# An antibody Fv against a retropepsins domain-containing protein

The target was a retropepsins domain-containing protein from an unclassified Rhizobacter, possibly just one domain of it: MSSRLSFQIVQDRPLIEVEVKPSLVFQQVFANNAPHLVPSTKQLFLVDTGATFCVIDEGLVANWRLPKNNPVIVGSGTQISAAGWRYDLSLKLQDSQGGSWIHSLVPVATVKPGHFGAEVFAGIIGMDIIKQAVFHLDGPSGSCSLTW

The starting Fv, with heavy (H:) and light (L:) chains each numbered sequentially: VH: EVQLQQSGPELVQPGASVKISCKTSGYTFTNNTMHWVKQSHGKSLEWIGGILPENGNTSYKQSFKDKATLTVDKSSSTAYMELNSLTSEDSAVYYCATQMFGYWGQGTLVTVSA VL: DILLTQSPAILSVSPGERVSFSCRASQSVSKFLHWFQQRINGSPRLLIEYASQLVSGIPSRFSGSGSGTDFTLTINSVESEDIADYYCQQFLNSPTTFGSGTKLEIK

Backbone model:
Amino acid sequence: MSSRLSFQIVQDRPLIEVEVKPSLVFQQVFANNAPHLVPSTKQLFLVDTGATFCVIDEGLVANWRLPKNNPVIVGSGTQISAAGWRYDLSLKLQDSQGGSWIHSLVPVATVKPGHFGAEVFAGIIGMDIIKQAVFHLDGPSGSCSLTW
Amino acid sequence: EVQLQQSGPELVQPGASVKISCKTSGYTFTNNTMHWVKQSHGKSLEWIGGILPENGNTSYKQSFKDKATLTVDKSSSTAYMELNSLTSEDSAVYYCATQMFGYWGQGTLVTVSA
Amino acid sequence: DILLTQSPAILSVSPGERVSFSCRASQSVSKFLHWFQQRINGSPRLLIEYASQLVSGIPSRFSGSGSGTDFTLTINSVESEDIADYYCQQFLNSPTTFGSGTKLEIK
Repeated sequence: MSSRLSFQIVQDRPLIEVEVKPSLVFQQVFANNAPHLVPSTKQLFLVDTGATFCVIDEGLVANWRLPKNNPVIVGSGTQISAAGWRYDLSLKLQDSQGGSWIHSLVPVATVKPGHFGAEVFAGIIGMDIIKQAVFHLDGPSGSCSLTW
Repeated sequence: EVQLQQSGPELVQPGASVKISCKTSGYTFTNNTMHWVKQSHGKSLEWIGGILPENGNTSYKQSFKDKATLTVDKSSSTAYMELNSLTSEDSAVYYCATQMFGYWGQGTLVTVSA
Repeated sequence: DILLTQSPAILSVSPGERVSFSCRASQSVSKFLHWFQQRINGSPRLLIEYASQLVSGIPSRFSGSGSGTDFTLTINSVESEDIADYYCQQFLNSPTTFGSGTKLEIK
């Protein structure tokens, strides 16, 4: 059986809401101390086939004090590279119809606060996620979907 | 700059209650667990419990479940701990601390007179 | 509860010396261990997180190592401002617990 997320182009971008939490493995460490104290944040993410890895504004998760993983250099379609720390996060992609797609352990690179400037999104869904689905973008209708 | 400012020292009689405040600034209060820690004179630190301000959910060390009550006021970014039925064994410095104990308040001395 | 035993209880050293603090857990805590400094009349200050990760703003003379049950905090050249009590903390198992502490003194 296939699952599907349906979302829209917003301001000429395929944007999807993502609920961000510590990785499921790290949530279990919190569970040993305080299972219902796991932090979360909801943000818009750009679905970007030009990105190798997922990326997030560091300011959204820095106060969680998660263990830092090896740094990575993130390339974008503009050829601008940003080096950042990686964190293992849980990403729950959501649509307005109640559909969701949960990735319990995603190595996500961070960028310095303000990297996305005035954009309405604060993170990037990269090919590490997108390649696991059929990504459909219908420019004339403004419809987007991820089917997996 | 993260700041945790605790209420001042308390001198109380046995059997009384005390409520300690921890006013915060410089970070997102609502999605960051607040912890409370006891330090008796000349002794190590002992975790009391924690509260997530977003939903008010709490977790307590078993020995403090009937002693301490943790609450928050989201509008003022302030966390509170109430200690009840005080005895001389409750005399200590009490700290608030942010998630993963990254930042600490200055401590509140509670003295329970004999 | 997981017991953290720190040794020795008191370290007395001269400025510029290398010093090491030991923390032993009663059962494995993997790398879920923090180190704190507490100066006289001060609050605890986080130095090392996750056994070995130096916290931003902490001097590079501090380092941490270990995994499982045996952990070490090291100051490679002690300075007078390092006079303090030092505590380890595990957060793998509830309740989170702190070590007995080691007092650092300067001769």

Every structure and binding effect here, however believable, was computed rather than measured.

## Step 1: H:T33I + L:F32W

H:T33I + L:F32W brought a predicted gain and became the working design. In CDR-H1, H:Thr33 had only grazed the target's Leu37, whereas isoleucine rested against both Leu37 and Phe30, probably a better match for that greasy helical surface. In CDR-L1, H:Ile33's companion L:Trp32 covered the target's Phe26 and Val29, just as phenylalanine had. Elsewhere, H:Leu52 reached the target's Pro39, H:Met100 reached Phe26 and H:Asn57 hydrogen-bonded to the His36 backbone, while CDR-L3 gave up two hydrogen bonds. We could not divide the credit between the mutations.

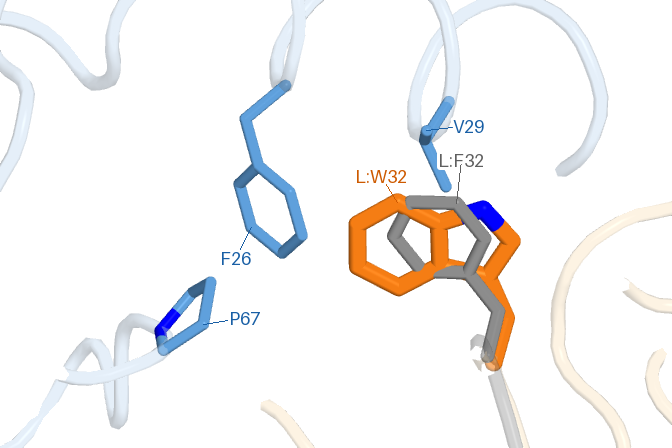
L:F32W beside the target's Phe26, Val29 and Pro67, with the old side chain gray, the new one orange and target residues blue. The close-ups each come from a single predicted structure, whose polar contacts are dashed; the text follows the consensus of the predictions, so the two can differ.

## Step 2: H:M100T + L:Q53N

The calculation strongly disfavored H:M100T + L:Q53N. H:Met100, in CDR-H3, had lain against the target's Phe26, Phe30 and Arg65, and L:Gln53, in CDR-L2, had hydrogen-bonded to the Lys68 backbone. The variant could not be placed reliably on the target. Both replacements were shorter, so lost reach was a reasonable suspect.

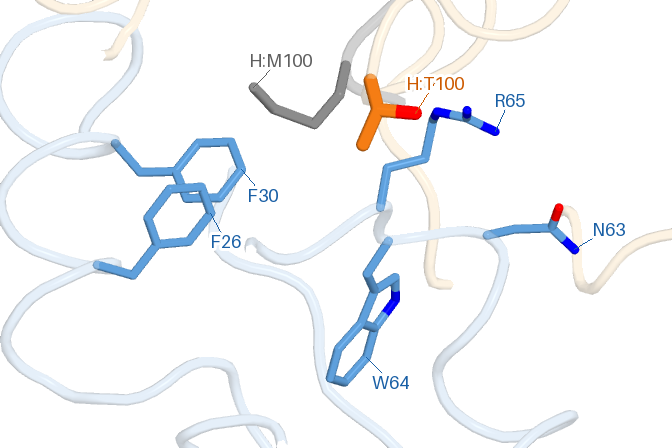
H:M100T laid onto the earlier design's pose, near the target's Phe26, Phe30, Asn63, Trp64 and Arg65.

## Step 3: H:I33D

H:I33D was expected to hurt. Aspartate lost isoleucine's contact with the target's Phe30 and only brushed Leu37. H:Gln99 also let go of the target's Phe30 and Trp64, and new contacts with Arg65 and Pro67 did not compensate. Here we had a single mutation, and a likely lesson: a short, charged side chain suited this hydrophobic patch poorly.

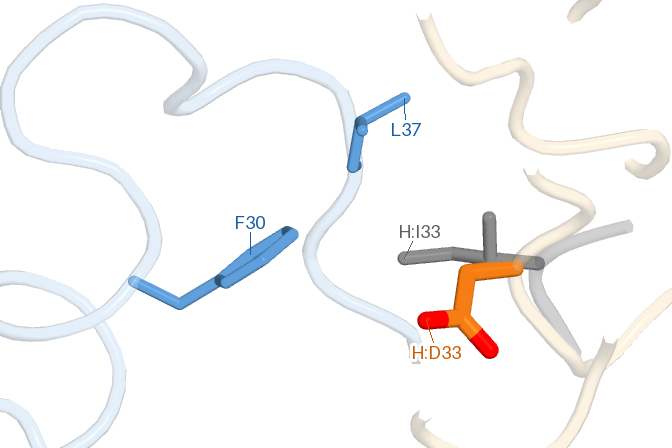
H:I33D beside the target's Phe30 and Leu37.

## Step 4: L:Y50M

With L:Y50M came a large predicted loss. Consider what this CDR-L2 tyrosine had been doing: it nestled against the target's Phe26, Arg65, Leu66 and Pro67, and hydrogen-bonded to the Arg65 backbone. Methionine offered neither ring nor hydroxyl, which may be why no trustworthy binding arrangement emerged.

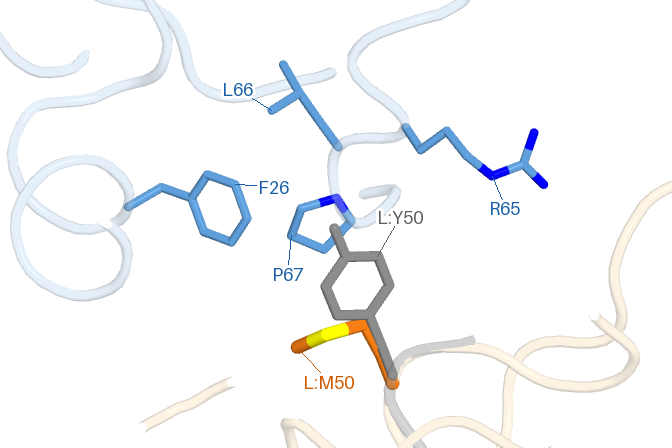
L:Y50M overlaid on the earlier design's pose, with the target's Phe26, Arg65, Leu66 and Pro67.

## Step 5: H:L52V + L:L92P

H:L52V + L:L92P was expected to hurt badly, and left the complex uncertain. In CDR-H2, H:Leu52 had spanned the target's Leu37 and Pro39, perhaps too far for valine. L:Leu92 had merely skimmed the target's Val29 and Asn33, but proline could have distorted CDR-L3. Either might have been responsible.

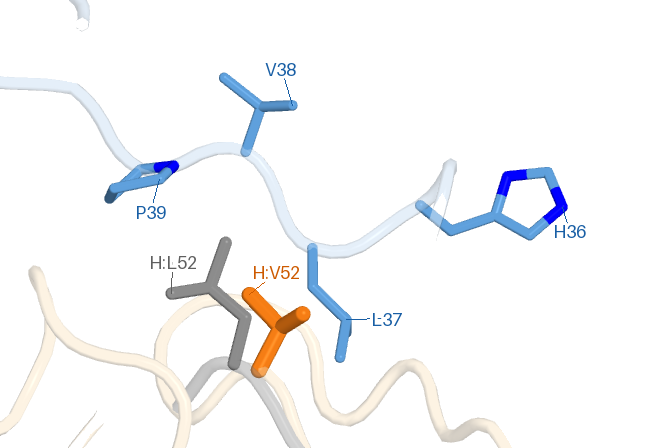
H:L52V placed on the earlier design's pose, by the target's His36, Leu37, Val38 and Pro39.

## Step 6: H:I51T + L:L92K

H:I51T + L:L92K left predicted binding essentially unchanged, so the working design stayed. In CDR-H2, H:Ile51 had made no lasting contact, and threonine just grazed the target's Leu37. L:Lys92 kept only a faint touch on the target's Asn33, while L:Trp32 picked up Pro67. Neither mutated side chain seemed to bear much load.

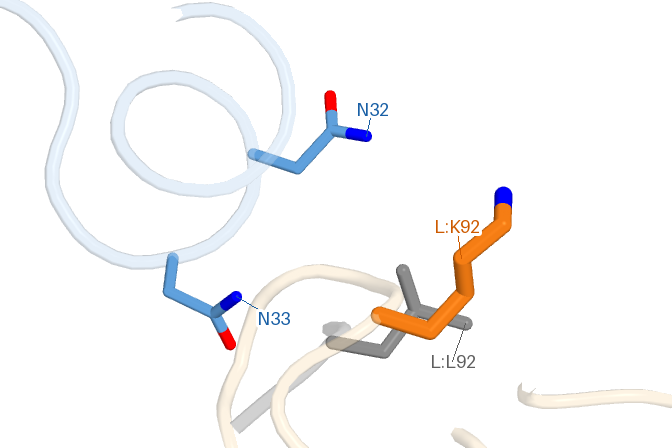
L:L92K near the target's Asn32 and Asn33.

## Step 7: L:N93R

The calculation was indifferent to L:N93R, and it was not kept. At this CDR-L3 position, asparagine and arginine alike only brushed the target's Asn32 and Asn33. The added length and charge apparently found no partner.

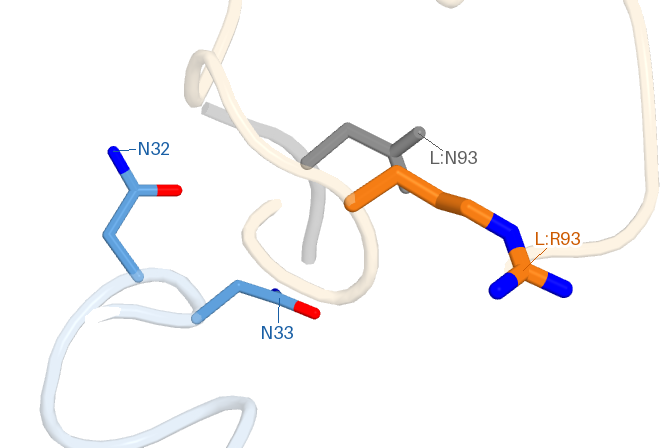
L:N93R alongside the target's Asn32 and Asn33.

## Step 8: H:I33R + L:L92G

H:I33R + L:L92G was disfavored by the calculation. Arginine still leaned on the target's Phe30 and Leu37, while glycine gave up leucine's faint contacts. So the contacts alone explained little. A charge beside the hydrophobic patch may have been costly, as suspected for aspartate, or glycine may have loosened CDR-L3.

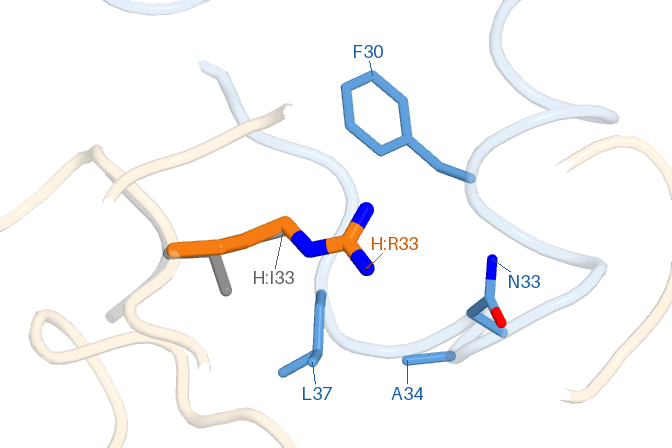
H:I33R among the target's Phe30, Asn33, Ala34 and Leu37.

## Step 9: H:N31H + H:G50T

For H:N31H + H:G50T, the result was a predicted loss. Histidine in CDR-H1 preserved the hydrogen bond from the binder's backbone to the target's Trp64. Threonine in CDR-H2 pressed against the target's Leu37, which glycine had scarcely reached. Notice that added contact did not guarantee a gain; these contacts left the loss unexplained.

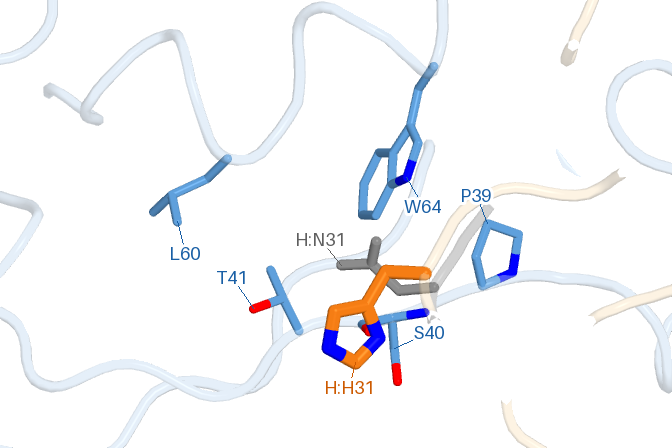
H:N31H with the target's Pro39, Ser40, Thr41, Leu60 and Trp64.

## Step 10: H:M100Q + L:W32L

H:M100Q + L:W32L was expected to weaken binding. Glutamine retained the target's Arg65 but lost methionine's hold on Phe26 and Phe30. Leucine retained Val29 but lost tryptophan's hold on Phe26. Both had retreated from the target's aromatic rings, which plausibly accounted for the loss.

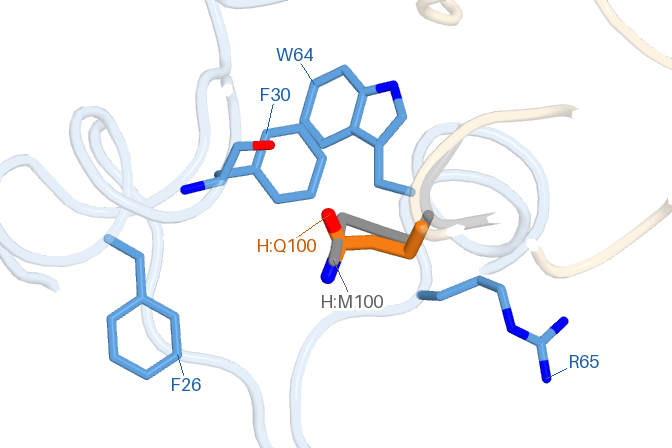
H:M100Q near the target's Phe26, Phe30, Trp64 and Arg65.

## Step 11: H:I33F + L:Y50F

H:I33F + L:Y50F produced a steep predicted loss, with no dependable model of the complex. Phenylalanine may have been too bulky for H:Ile33's place against the target's Phe30 and Leu37. Removing the L:Tyr50 hydroxyl presumably also cost the hydrogen bond to the target's Arg65 backbone. We could not separate the two effects.

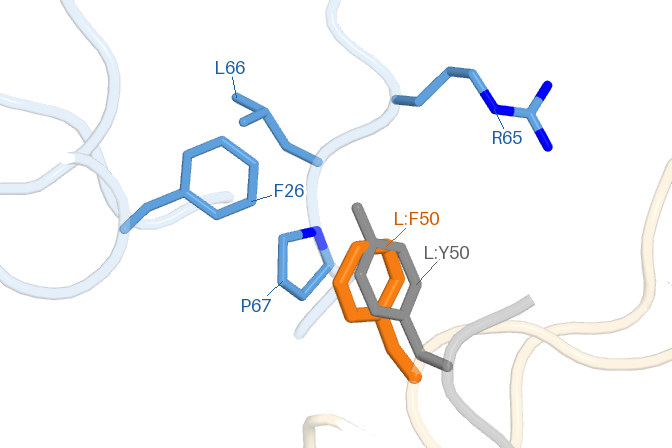
L:Y50F beside the target's Phe26, Arg65, Leu66 and Pro67.

## Step 12: L:N93G

L:N93G was favored by the calculation and joined the working design. Asparagine had lightly touched the target's Asn32 and Asn33, and glycine grazed only Asn32, so contacts did not explain the gain. Since arginine had changed nothing here, perhaps what mattered was glycine's backbone freedom.

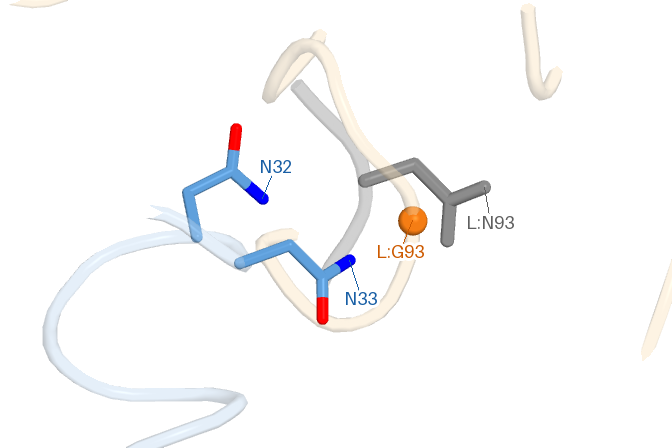
L:N93G next to the target's Asn32 and Asn33.

## Step 13: L:Y50W

L:Y50W was heavily disfavored, and its position on the target was unresolved. Tryptophan was aromatic, but probably too large, or wrongly shaped, to reproduce tyrosine's fit against the target's Phe26, Leu66 and Pro67 and its bond to the Arg65 backbone. Like methionine and phenylalanine, it lacked the hydroxyl.

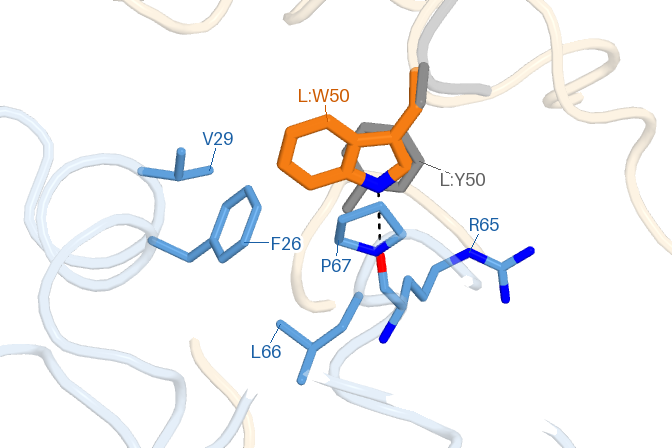
L:Y50W with the target's Phe26, Val29, Arg65, Leu66 and Pro67.

## Step 14: H:Y27G + H:Q99S

H:Y27G + H:Q99S was expected to help, and both mutations were carried forward. In CDR-H1, glycine dropped tyrosine's slight contact with the target's Asn63. In CDR-H3, H:Gln99 had rested on the target's Phe30 and Trp64; serine instead hydrogen-bonded to the Asn63 backbone and, through both side chain and backbone, to Arg65. H:Asn32 also bonded to the Asn63 backbone, and framework residue L:Glu49 settled against Arg65. This polar network was the likely benefit, though neither mutation was tried alone.

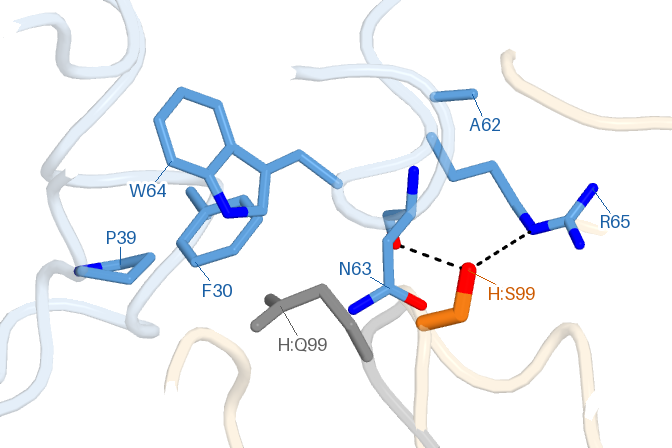
H:Q99S among the target's Phe30, Pro39, Ala62, Asn63, Trp64 and Arg65.

## What the target wanted

The best design combined H:Y27G + H:T33I + H:Q99S + L:F32W + L:N93G, for a large predicted gain over the start and a confidently modelled interface.

Its sequences were: VH: EVQLQQSGPELVQPGASVKISCKTSGGTFTNNIMHWVKQSHGKSLEWIGGILPENGNTSYKQSFKDKATLTVDKSSSTAYMELNSLTSEDSAVYYCATSMFGYWGQGTLVTVSA VL: DILLTQSPAILSVSPGERVSFSCRASQSVSKWLHWFQQRINGSPRLLIEYASQLVSGIPSRFSGSGSGTDFTLTINSVESEDIADYYCQQFLGSPTTFGSGTKLEIK

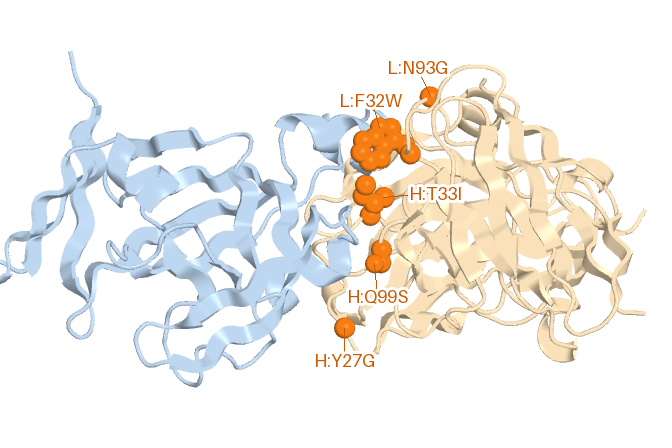
The whole final complex, with the target pale blue, the binder pale orange and side chains that differ from the start as orange spheres.

So what did the predictions favor? First, hydrophobic cover for the target's Phe26, Val29, Phe30 and Leu37: a medium-sized aliphatic H:Ile33, the reach of H:Leu52 and H:Met100, and an aromatic L:Trp32. Second, L:Tyr50, offering both a ring and a hydrogen bond along the target's Arg65 to Pro67.

Third, they favored polar partners around that core. Small H:Ser99 bonded to the target's Asn63 and Arg65, L:Glu49 formed salt bridges with Arg65 and Lys68, and L:Gln53 held the Lys68 backbone. In the final model, flexible L:Gly93 joined other CDR-L3 backbone groups in bonding to the target's Asn32.

The predictions argued against replacing L:Tyr50 or putting a charge at H:Ile33. Less certainly, because these mutations came in pairs, they also argued against an aromatic ring at H:Ile33, shrinking H:Leu52 or L:Trp32, and making H:Met100 polar.